Engineer: The target is a RidA family protein from Bacteroidota. The binder, an antibody Fv, covers a patch of helices and nearby loops where lysines and acids surround a few greasy side chains. Structures and binding outcomes alike come from a structure prediction model, not from measurement. Residues are numbered sequentially along each chain.

Target: MQKQSFDPWVWGKSTNSAQAVEVTDVKGTLYCSGQVAIDENGVPSNEDMRSQLIQTIKNLEKLISESGYESKNIVRLNVYTTSVNDFFSTCMDVYVPFLKTNGIEQATTLLEVKGLFATLTVELEATVVK
Starting design: VH: QVQLTESGPGLVAPSQSLSITCTVSGFSHTNADDHWVRQPPGKGLEWLVVIDTHGKKYYNSALKSRLSISKDNSKSQVFLKMNSLQTDDTAMYYCARDAWIEYWGQGTTLTVSS VL: DIELTQSPATLSVTPGDSVSLSCRASQSLNYFLHWYQQKSHESPRLLIKYAKKSASGIPSRFSGSGSGTDFTLSINSVETEDFGMYFCQQNLLPPYTFGGGTKLEIK

Computed backbone of the complex, before any changes:
């Protein structure tokens, strides 16, 4: 499998993502369902958005690892949040290290939505290759 | 227990080149955004350059032609080179780490004088 | 390049006063603005990240506010240890520029 990112504009650096990611010679593709802050017993978190993102990342990493994939090979990561302002003002010191420590270089769409499951405020949807 | 330590020549003559090494310790991962920042005596902070987690490099616009950055992850070292030194390059030079610059070294002083 | 303009350049105050330091950006930064304190003969110290989130171990008298182009660092009841230089920095787009600084000094 070969990956190549495309960033034709300097302003793209501000997005913490690549403008495009090309993959070739793919041996497998994992399409993850959206991950949220639900514990192992199926109970949704009542914590703030930043805490929910920490739990969401743990759930996503567990799903990827147990499926025989690696988080560094996330090629697309969509972010759904009930408040874009809250995400940028409270979550970036969790979100950015998640991307950087795993060496993730991904395409991203970040959207504000009216609601997520139960009272949850953030959801991550990954596509991973190998 | 994270530590950044700069090592440089101290005194250099005009028109010569600067080489400074930043040694990084205490991280469980060696890969991060690594920056150089300088501060002339009695002046403000001037951002110089970064090498990001993918090896991409971004430079201070006014100094781009004179700066280079590289890194050796096996030795946990980050290197700054600066050519064609002038007396107004006299400053404290800091290495720094992370996207929002959480970690700073103690700095190393460079004096450019004949 | 994104320019950051800090004002005032110097702020003379008596311990116990409350003060506000301004950082204005030449374009919107969203929340990608950080505040640093630098005491004499020391390296800079992170105070506030992403406009309003306190760094670890920072006294509660320091707070940040604003978004977009206008940002404020507030110090409620200045203490003698707070005198020094204060810088803002943006990390939205490289080059990751600093403001010119505000000197907080005793009156």
């Amino acid at each position: 499998m070969q990956k190549q990112s495309f960033d034709p504009w300097v302003w793209g650096k501000s997005t913490n993502s690549a403008q495009a990611v090309e993959v070739t010679d793919v041996k497998g593709t994992l399409y993850c369902s959206g991950q949220v802050a639900i514990d192992e017993n199926g109970v949704p978190s009542n914590e703030d958005m930043r805490s929910q993102l920490i739990q969401t990342i743990k759930n996503l990493e567990k799903l990827i690892s147990e499926s025989g994939y690696e988080s560094k090979n996330i090629v697309r990561l969509n972010v759904y949040t009930t408040s874009v302002n809250d995400f940028f003002s409270t979550c970036m010191d969790v979100y950015v290290p998640f991307l950087k420590t795993n060496g993730i270089e991904q395409a991203t769409t970040l959207l504000e939505v009216k609601g997520l499951f139960a009272t949850l405020t953030v959801e991550l949807e990954a596509t991973v290759v190998k | 227990q994270v530590q950044l330590t700069e090592s440089g020549p101290g005194l250099v003559a005009p028109s010569q080149s600067l080489s400074i090494t930043c040694t990084v310790s205490g991280f469980s991962h060696t890969n991060a955004d690594d920056h150089w920042v300088r501060q002339p005596p009695g002046k403000g902070l001037e951002w110089l350059v970064v090498i990001d987690t993918h090896g991409k490099k971004y430079y201070n616009s006014a100094l781009k032609s004179r700066l280079s950055i590289s890194k050796d992850n096996s030795k946990s070292q980050v290197f700054l080179k600066m050519n064609s030194l002038q007396t107004d390059d006299t400053a404290m030079y800091y290495c720094a780490r992370d996207a929002w610059i959480e970690y700073w070294g103690q700095g190393t002083t460079l004096t450019v004088s004949s | 390049d994104i320019e950051l303009t800090q004002s005032p350049a110097t702020l003379s105050v008596t311990p116990g006063d409350s003060v506000s330091l301004s950082c204005r950006a030449s374009q919107s930064l969203n929340y990608f603005l950080h505040w640093y304190q630098q005491k004499s003969h020391e390296s800079p110290r992170l105070l506030i990240k992403y406009a309003k989130k306190s760094a670890s171990g920072i006294p509660s008298r320091f707070s940040g506010s604003g978004s977009g182009t206008d940002f404020t660092l507030s110090i409620n009841s200045v203490e003698t240890e707070d005198f020094g230089m204060y810088f803002c920095q943006q990390n939205l787009l490289p080059p990751y520029t600093f403001g010119g600084g505000t000197k907080l000094e005793i009156k």

What holds the starting design in place?

Analyst: In the model, VH works mostly by charge: Asp33 pairs with target Lys100, Asp52 with Lys13, and Lys56 with Asp7 and Glu105. VL brings the rings: Tyr31, Phe32 and Tyr50 cover Phe88 and Met92, while Leu92 and Leu93 reach Ser14 and Trp11. This is the first baseline.

Engineer: The first design combines VH D33G in CDR-H1 with VL F32Y and Y50D. Asp33 pairs with target Lys100, Phe32 lies on Phe88 and Met92, and Tyr50 on Met92 and Asp93. What happens?

Analyst: Predicted binding is strongly reduced, so the baseline stays. The model finds no dependable placement, and new contacts can't be read. One likely factor is that glycine has no charge to offer Lys100.

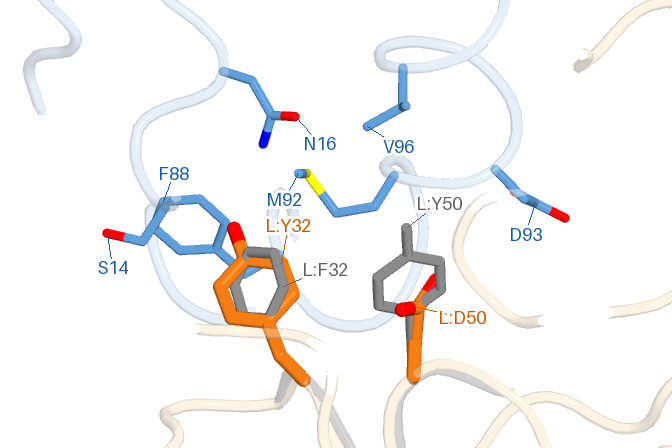
VL F32Y and Y50D laid onto the earlier design's pose, with old side chains gray, new ones orange, and target residues including Phe88, Met92 and Asp93 blue. Only one of the repeated predictions is pictured each time, with dashes for its possible hydrogen bonds; some don't hold up in repeat predictions, and the text doesn't count them.

Engineer: Next come VH T53N, VL Y50R and VL Y96I. Thr53, in CDR-H2, rests on target Lys100, Tyr50 covers Met92 and Asp93, and Tyr96 only grazes Lys13.

Analyst: The set is predicted to be very damaging, and the baseline is kept. Again the pose is too uncertain to show what the new side chains do, so the cause stays open.

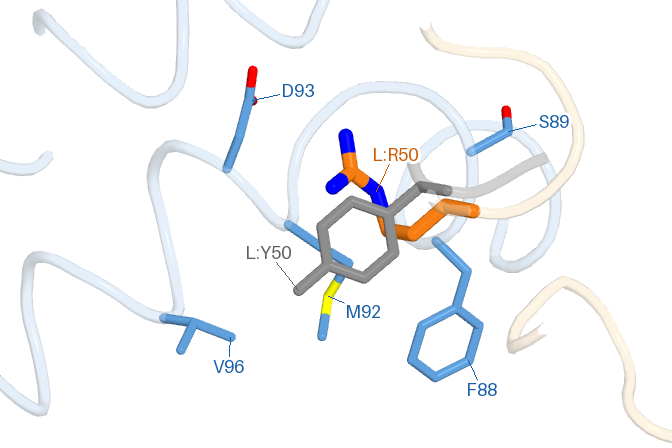
VL Y50R beside target residues including Phe88, Met92 and Asp93.

Engineer: What about VH D52W with VL Y31D and F32W? Asp52 pairs with target Lys13, Tyr31 lies on Phe88 and Ser89, and Phe32 on Phe88 and Met92.

Analyst: Predicted binding drops sharply, and the baseline is unchanged. No trustworthy interface emerges. Tryptophan can't replace the charge that Asp52 offers Lys13, which may contribute.

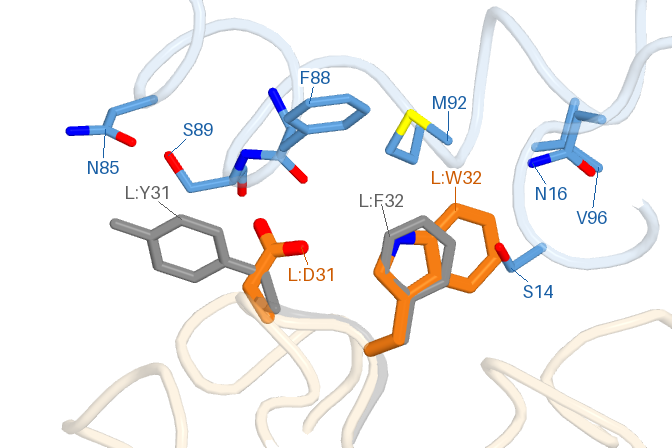
VL F32W and Y31D laid onto the earlier design's pose, near target residues including Phe88, Ser89 and Met92.

Engineer: The next design stays within CDR-L2: VL Y50N and K52Y. Tyr50 covers target Met92 and Asp93, and Lys52 touches Ser89.

Analyst: Together they are predicted to be strongly damaging; the baseline stands. Asn50 just grazes Met92, Tyr52 finds no lasting partner, and VL Lys49 loses its salt bridge with Asp93. VH Trp100 gains Met92 and Val96, evidently not enough. Asparagine is probably too small and polar to cover Met92.

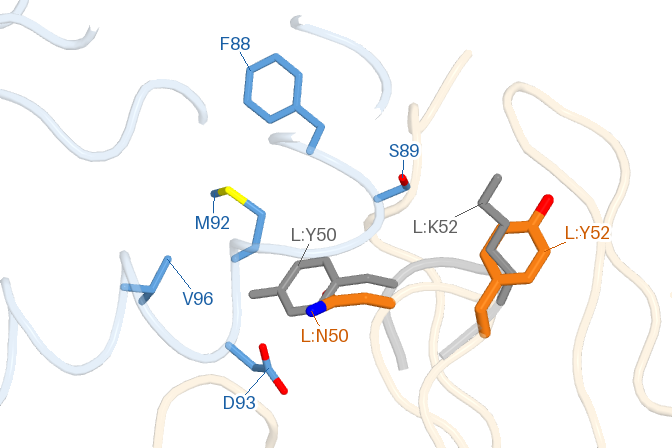
VL Y50N and K52Y beside target residues including Ser89, Met92 and Asp93.

Engineer: Now VH T53E, VL Y31N and VL K53D. Thr53 rests on target Lys100, Tyr31 on Phe88 and Ser89, and VL Lys53 sits by Asp93 but also near the like-charged Arg50.

Analyst: Predicted binding is reduced, though less severely, and the baseline remains. Glu53 does gain a salt bridge with Lys100. But Asn31 has only faint contact with the helix, and VL Asp53 now sits near Asp93, where like charges probably repel.

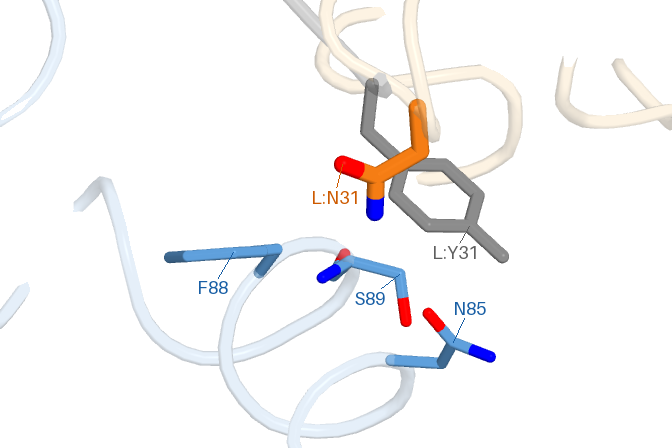
VL Y31N beside target Asn85, Phe88 and Ser89.

Engineer: Two VL replacements follow, Y31R and Y50M. Tyr31 lies on target Phe88 and Ser89, Tyr50 on Met92 and Asp93.

Analyst: The pair is predicted to be highly damaging, so the baseline holds. The placement is unreliable, and nothing separates the two effects.

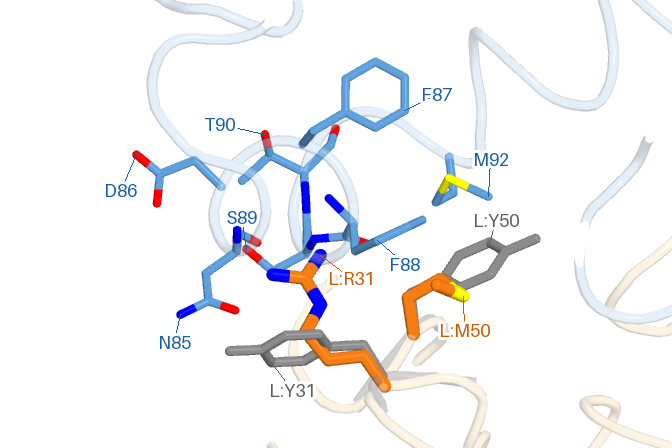
VL Y50M and Y31R laid onto the earlier design's pose, near target residues including Phe88, Ser89 and Met92.

Engineer: Moving to CDR-L3, the design carries VL L92F and L93M. Leu92 packs against target Ser14, and Leu93 against Trp11 and Ser14.

Analyst: This pair is predicted to be advantageous and becomes the new baseline. Phe92 keeps Ser14 and adds a backbone-to-backbone hydrogen bond, while Met93 covers Val10 and Trp11. More greasy contact there is a plausible reason, but the two are not tested apart.

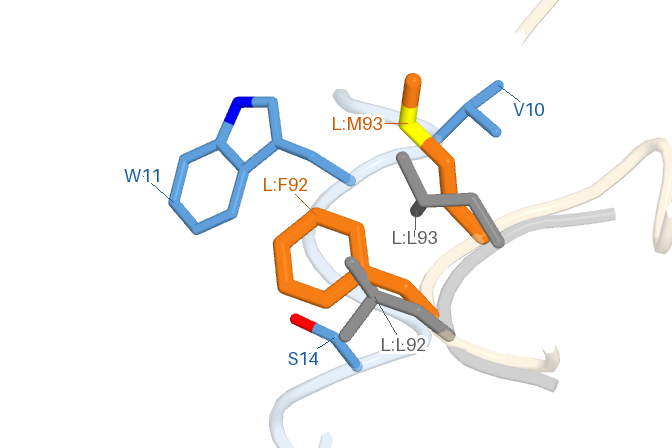
VL L93M and L92F beside target Val10, Trp11 and Ser14.

Engineer: On that baseline, try VH Y58H with VL Y31F and Y50F. Tyr58 packs against target Lys13, Tyr31 against Asn85, Phe88 and Ser89, and Tyr50 against Met92.

Analyst: Predicted binding is greatly reduced, and the baseline stays. All three new residues keep most of their contacts, and Phe50 even adds Asp93. Elsewhere, VH Asp52 loses its salt bridge with Lys13, which may account for part of the drop.

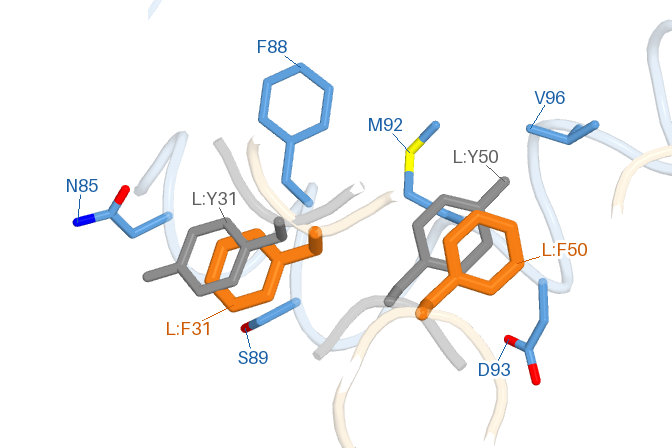
VL Y31F and Y50F beside target residues including Phe88, Ser89 and Met92.

Engineer: Next, VH T53W, VH A99D and VL M93W. Thr53 rests on target Lys100, Ala99 in CDR-H3 has only slight contact with Val96 and Lys100, and Met93 covers Val10 and Trp11.

Analyst: A large loss is predicted, and the baseline is kept. Asp99 does pair with Lys100, and Trp53 still rests on it. However, Trp93 loses Val10, and VH His54 loses its hydrogen bond to the backbone of Ile104. The bulk of the tryptophans may be poorly accommodated.

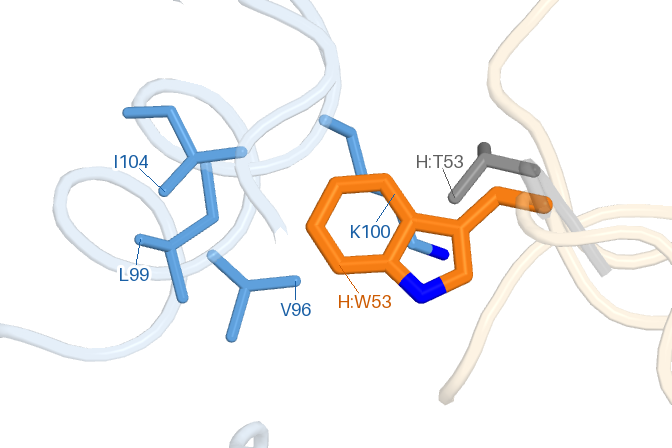
VH T53W beside target residues including Val96, Lys100 and Ile104.

Engineer: How do VH H29E, VH W100V and VL Y50I fare? His29 touches target Thr101, Trp100 packs on Asp93, Val96 and Pro97, and Tyr50 on Met92.

Analyst: They are predicted to be severely damaging together, so the baseline stands. With no settled pose, the model gives no grounds for blaming any one of them.

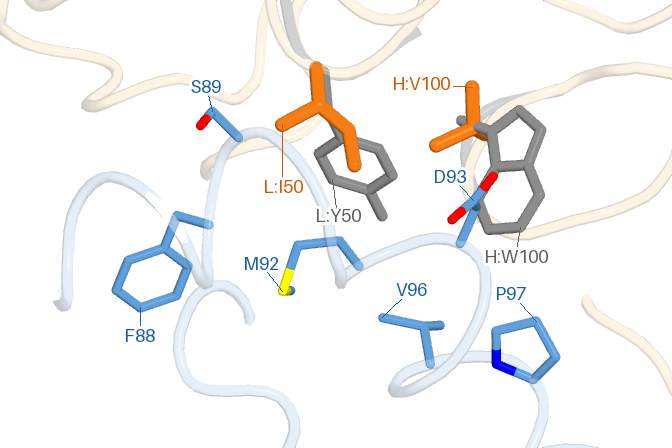
VH W100V and VL Y50I laid onto the earlier design's pose, near target residues including Met92, Asp93 and Pro97.

Engineer: The next set is VH K56V, VL N30V and VL Y31M. Lys56 pairs with target Asp7 and Glu105 and hydrogen-bonds to Ser5, Asn30 touches Phe88, and Tyr31 covers Asn85, Phe88 and Ser89.

Analyst: Predicted binding is reduced, and the baseline does not move. Val56 has no steady contact, and Met31 keeps only Phe88, as does Val30. Valine's lack of charge, which ends both salt bridges, probably matters.

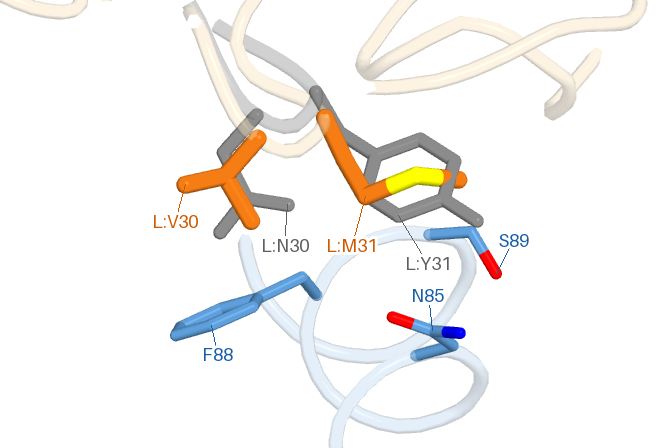
VL Y31M and N30V beside target Asn85, Phe88 and Ser89.

Engineer: Then VL N30M and Y50M. Asn30 touches target Phe88, and Tyr50 covers Met92.

Analyst: Predicted binding is again reduced, and the baseline remains. Both methionines keep their predecessors' contacts, and VH Trp100 gains Met92, while VL Lys53 leaves Arg50. These contacts don't explain the loss.

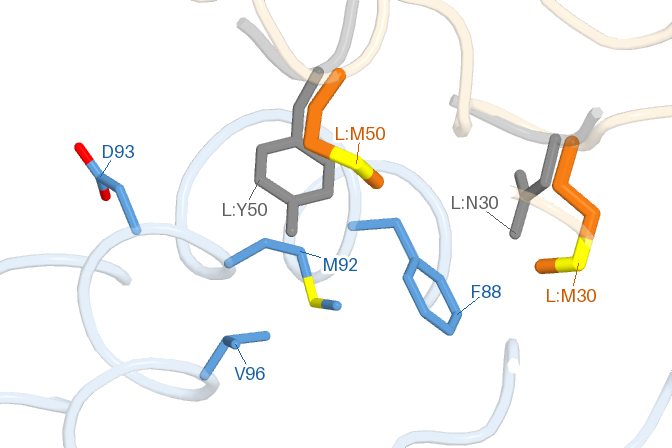
VL Y50M and N30M beside target residues including Phe88, Met92 and Asp93.

Engineer: Consider VH D33Y, VL K49P and VL F92W. Asp33 pairs with target Lys100, Lys49, a framework residue, pairs with Asp93, and Phe92 packs on Ser14.

Analyst: The combination is predicted to be profoundly damaging, and the baseline is retained. The pose is not dependable. Two charged partners disappear at once, a likely contributor.

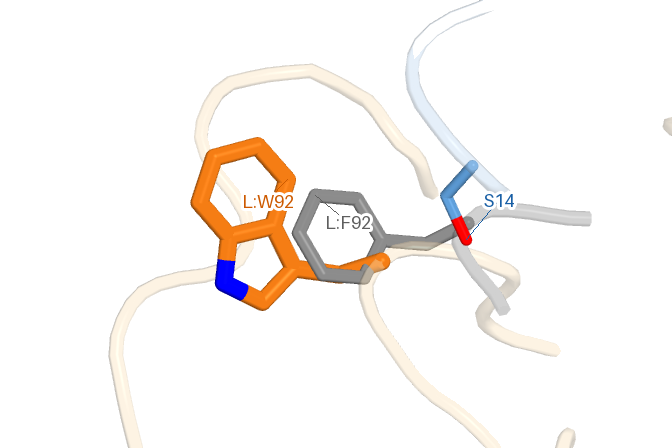
VL F92W beside target Ser14.

Engineer: Now VH T53V, VL K53I and VL Y96E. Thr53 rests on target Lys100, VL Lys53 sits against the like-charged Arg50, and Tyr96 only skims Lys13.

Analyst: Predicted binding is improved, and this design becomes the baseline. Val53 keeps Lys100, Ile53 packs on Ser89, Thr90 and Asp93, and Glu96 forms a salt bridge with Lys13. VH Asp52 loses its own bridge to Lys13. Better charge matching on VL is the likely reason, though the three arrive together.

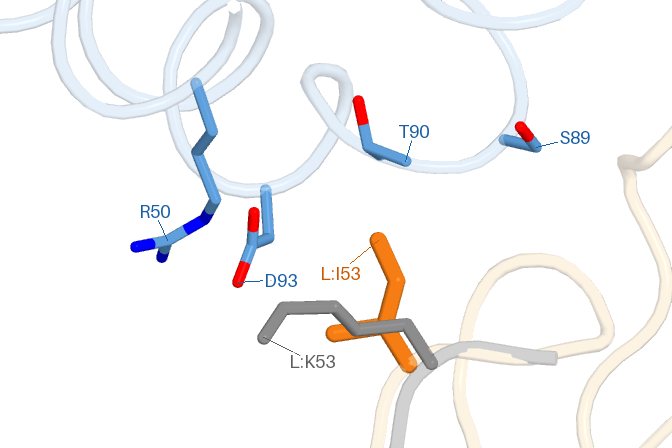
VL K53I beside target Arg50, Ser89, Thr90 and Asp93.

Engineer: With that baseline, test VH A99N, VL Y50F and VL F92N. Ala99 has slight contact with target Val96 and Lys100, Tyr50 covers Met92, and Phe92 packs on Ser14.

Analyst: Predicted binding is reduced, so the baseline holds. Asn99 hydrogen-bonds to Asn16, Phe50 keeps Met92, and the backbone of Asn92 bonds to Ser14. Against that, VH Lys56 loses Ser5 and Glu105, and VL Met93 loses Val10. Asparagine also gives up the greasy surface of Phe92, a possible cost.

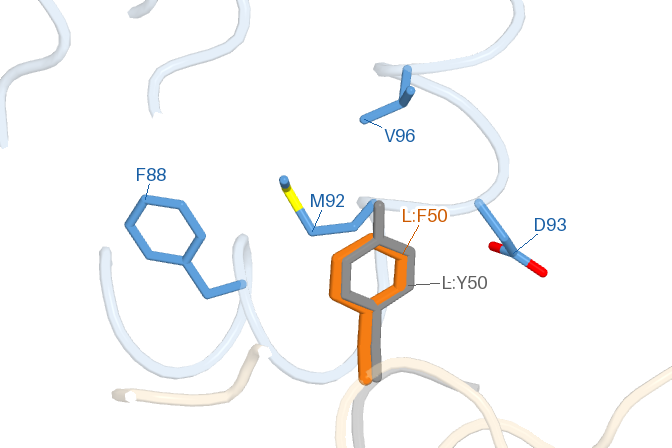
VL Y50F beside target Phe88, Met92, Asp93 and Val96.

Engineer: Next are VH W100K, VH I101D and VL M93L. Trp100 packs on target Asp93, Val96 and Pro97, Ile101 has no steady contact, and Met93 covers Val10 and Trp11.

Analyst: The set is predicted to be advantageous and is carried forward as the baseline. Lys100 of VH keeps only Pro97, Asp101 still touches nothing steadily, and Leu93 holds both of its partners. VH Asp98 gains a salt bridge with target Lys100, but VL Lys49 loses its bridge with Asp93. The contacts don't clearly explain the gain.

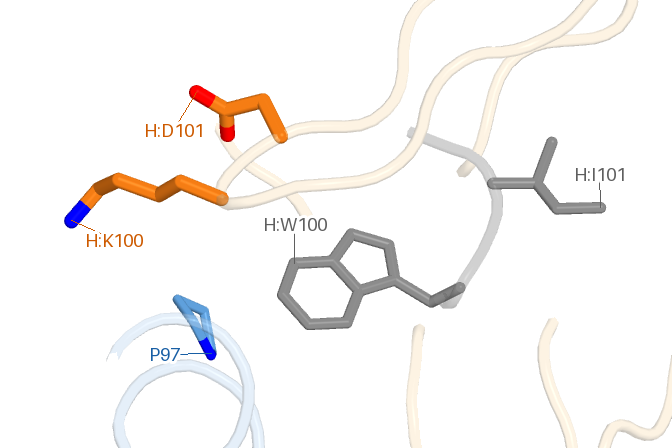
VH W100K and I101D, with the old binder laid onto the new pose, near target Pro97.

Engineer: And VH K100F with VL Y31V? VH Lys100 touches target Pro97, and Tyr31 covers Asn85, Phe88 and Ser89.

Analyst: Predicted binding is reduced, and the baseline stays. Phe100 spreads over Met92, Asp93, Val96 and Pro97, yet Val31 keeps only Phe88, and VL Lys49 and Ile53 lose contacts with Asp93 and Ser89. Valine's smaller, ringless side chain may explain part of this.

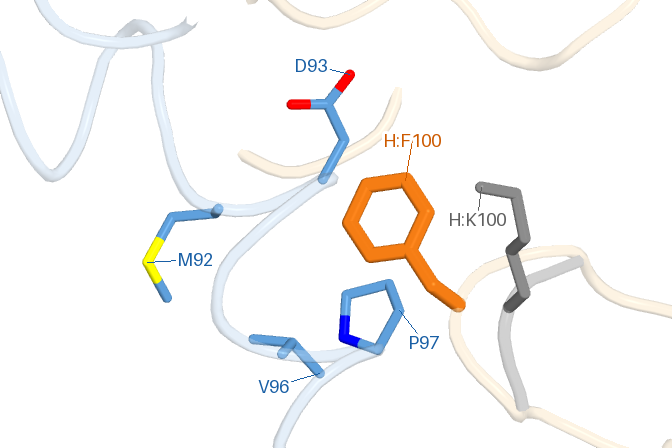
VH K100F, with the old binder laid onto the new pose, near target Met92, Asp93, Val96 and Pro97.

Engineer: Which design finishes best?

Analyst: The one carrying VH W100K, I101D and VL M93L on top of the earlier gains. Its predicted binding is greatly improved over the start. VL position 93 is back to its original leucine.

Final design: VH: QVQLTESGPGLVAPSQSLSITCTVSGFSHTNADDHWVRQPPGKGLEWLVVIDVHGKKYYNSALKSRLSISKDNSKSQVFLKMNSLQTDDTAMYYCARDAKDEYWGQGTTLTVSS VL: DIELTQSPATLSVTPGDSVSLSCRASQSLNYFLHWYQQKSHESPRLLIKYAKISASGIPSRFSGSGSGTDFTLSINSVETEDFGMYFCQQNFLPPETFGGGTKLEIK

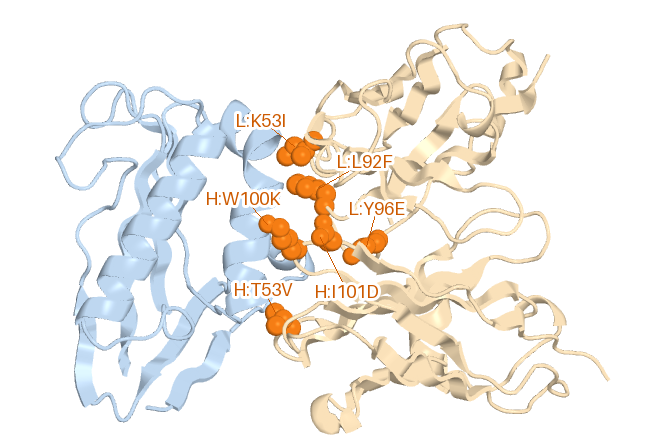
The whole final complex, target pale blue and binder pale orange, with side chains that differ from the start as orange spheres.

Engineer: What does this target want from a binder?

Analyst: The predictions favor acids facing target Lys13 and Lys100. VH Asp33 fills that role, and both designs that replace it lose; VL Glu96 arrives with a gain. VH Lys56 suits the acids Asp7 and Glu105.

On VL, keep Tyr31, Phe32 and Tyr50 over Phe88 and Met92. Every design that changes one of them falls, even with another ring, although none is changed alone. Position 92 favors phenylalanine over tryptophan or asparagine, and position 93 a leucine or methionine over tryptophan. At VL 53, a greasy isoleucine looks better than aspartate, which sits near Asp93.

VH 53 appears to suit small valine, while asparagine, glutamate and tryptophan all appear in losing sets. At VH 100, lysine comes with a gain, and wider aromatic contact doesn't guarantee one. Avoid like charges and stripped salt bridges, and test replacements singly, since most of these effects remain entangled.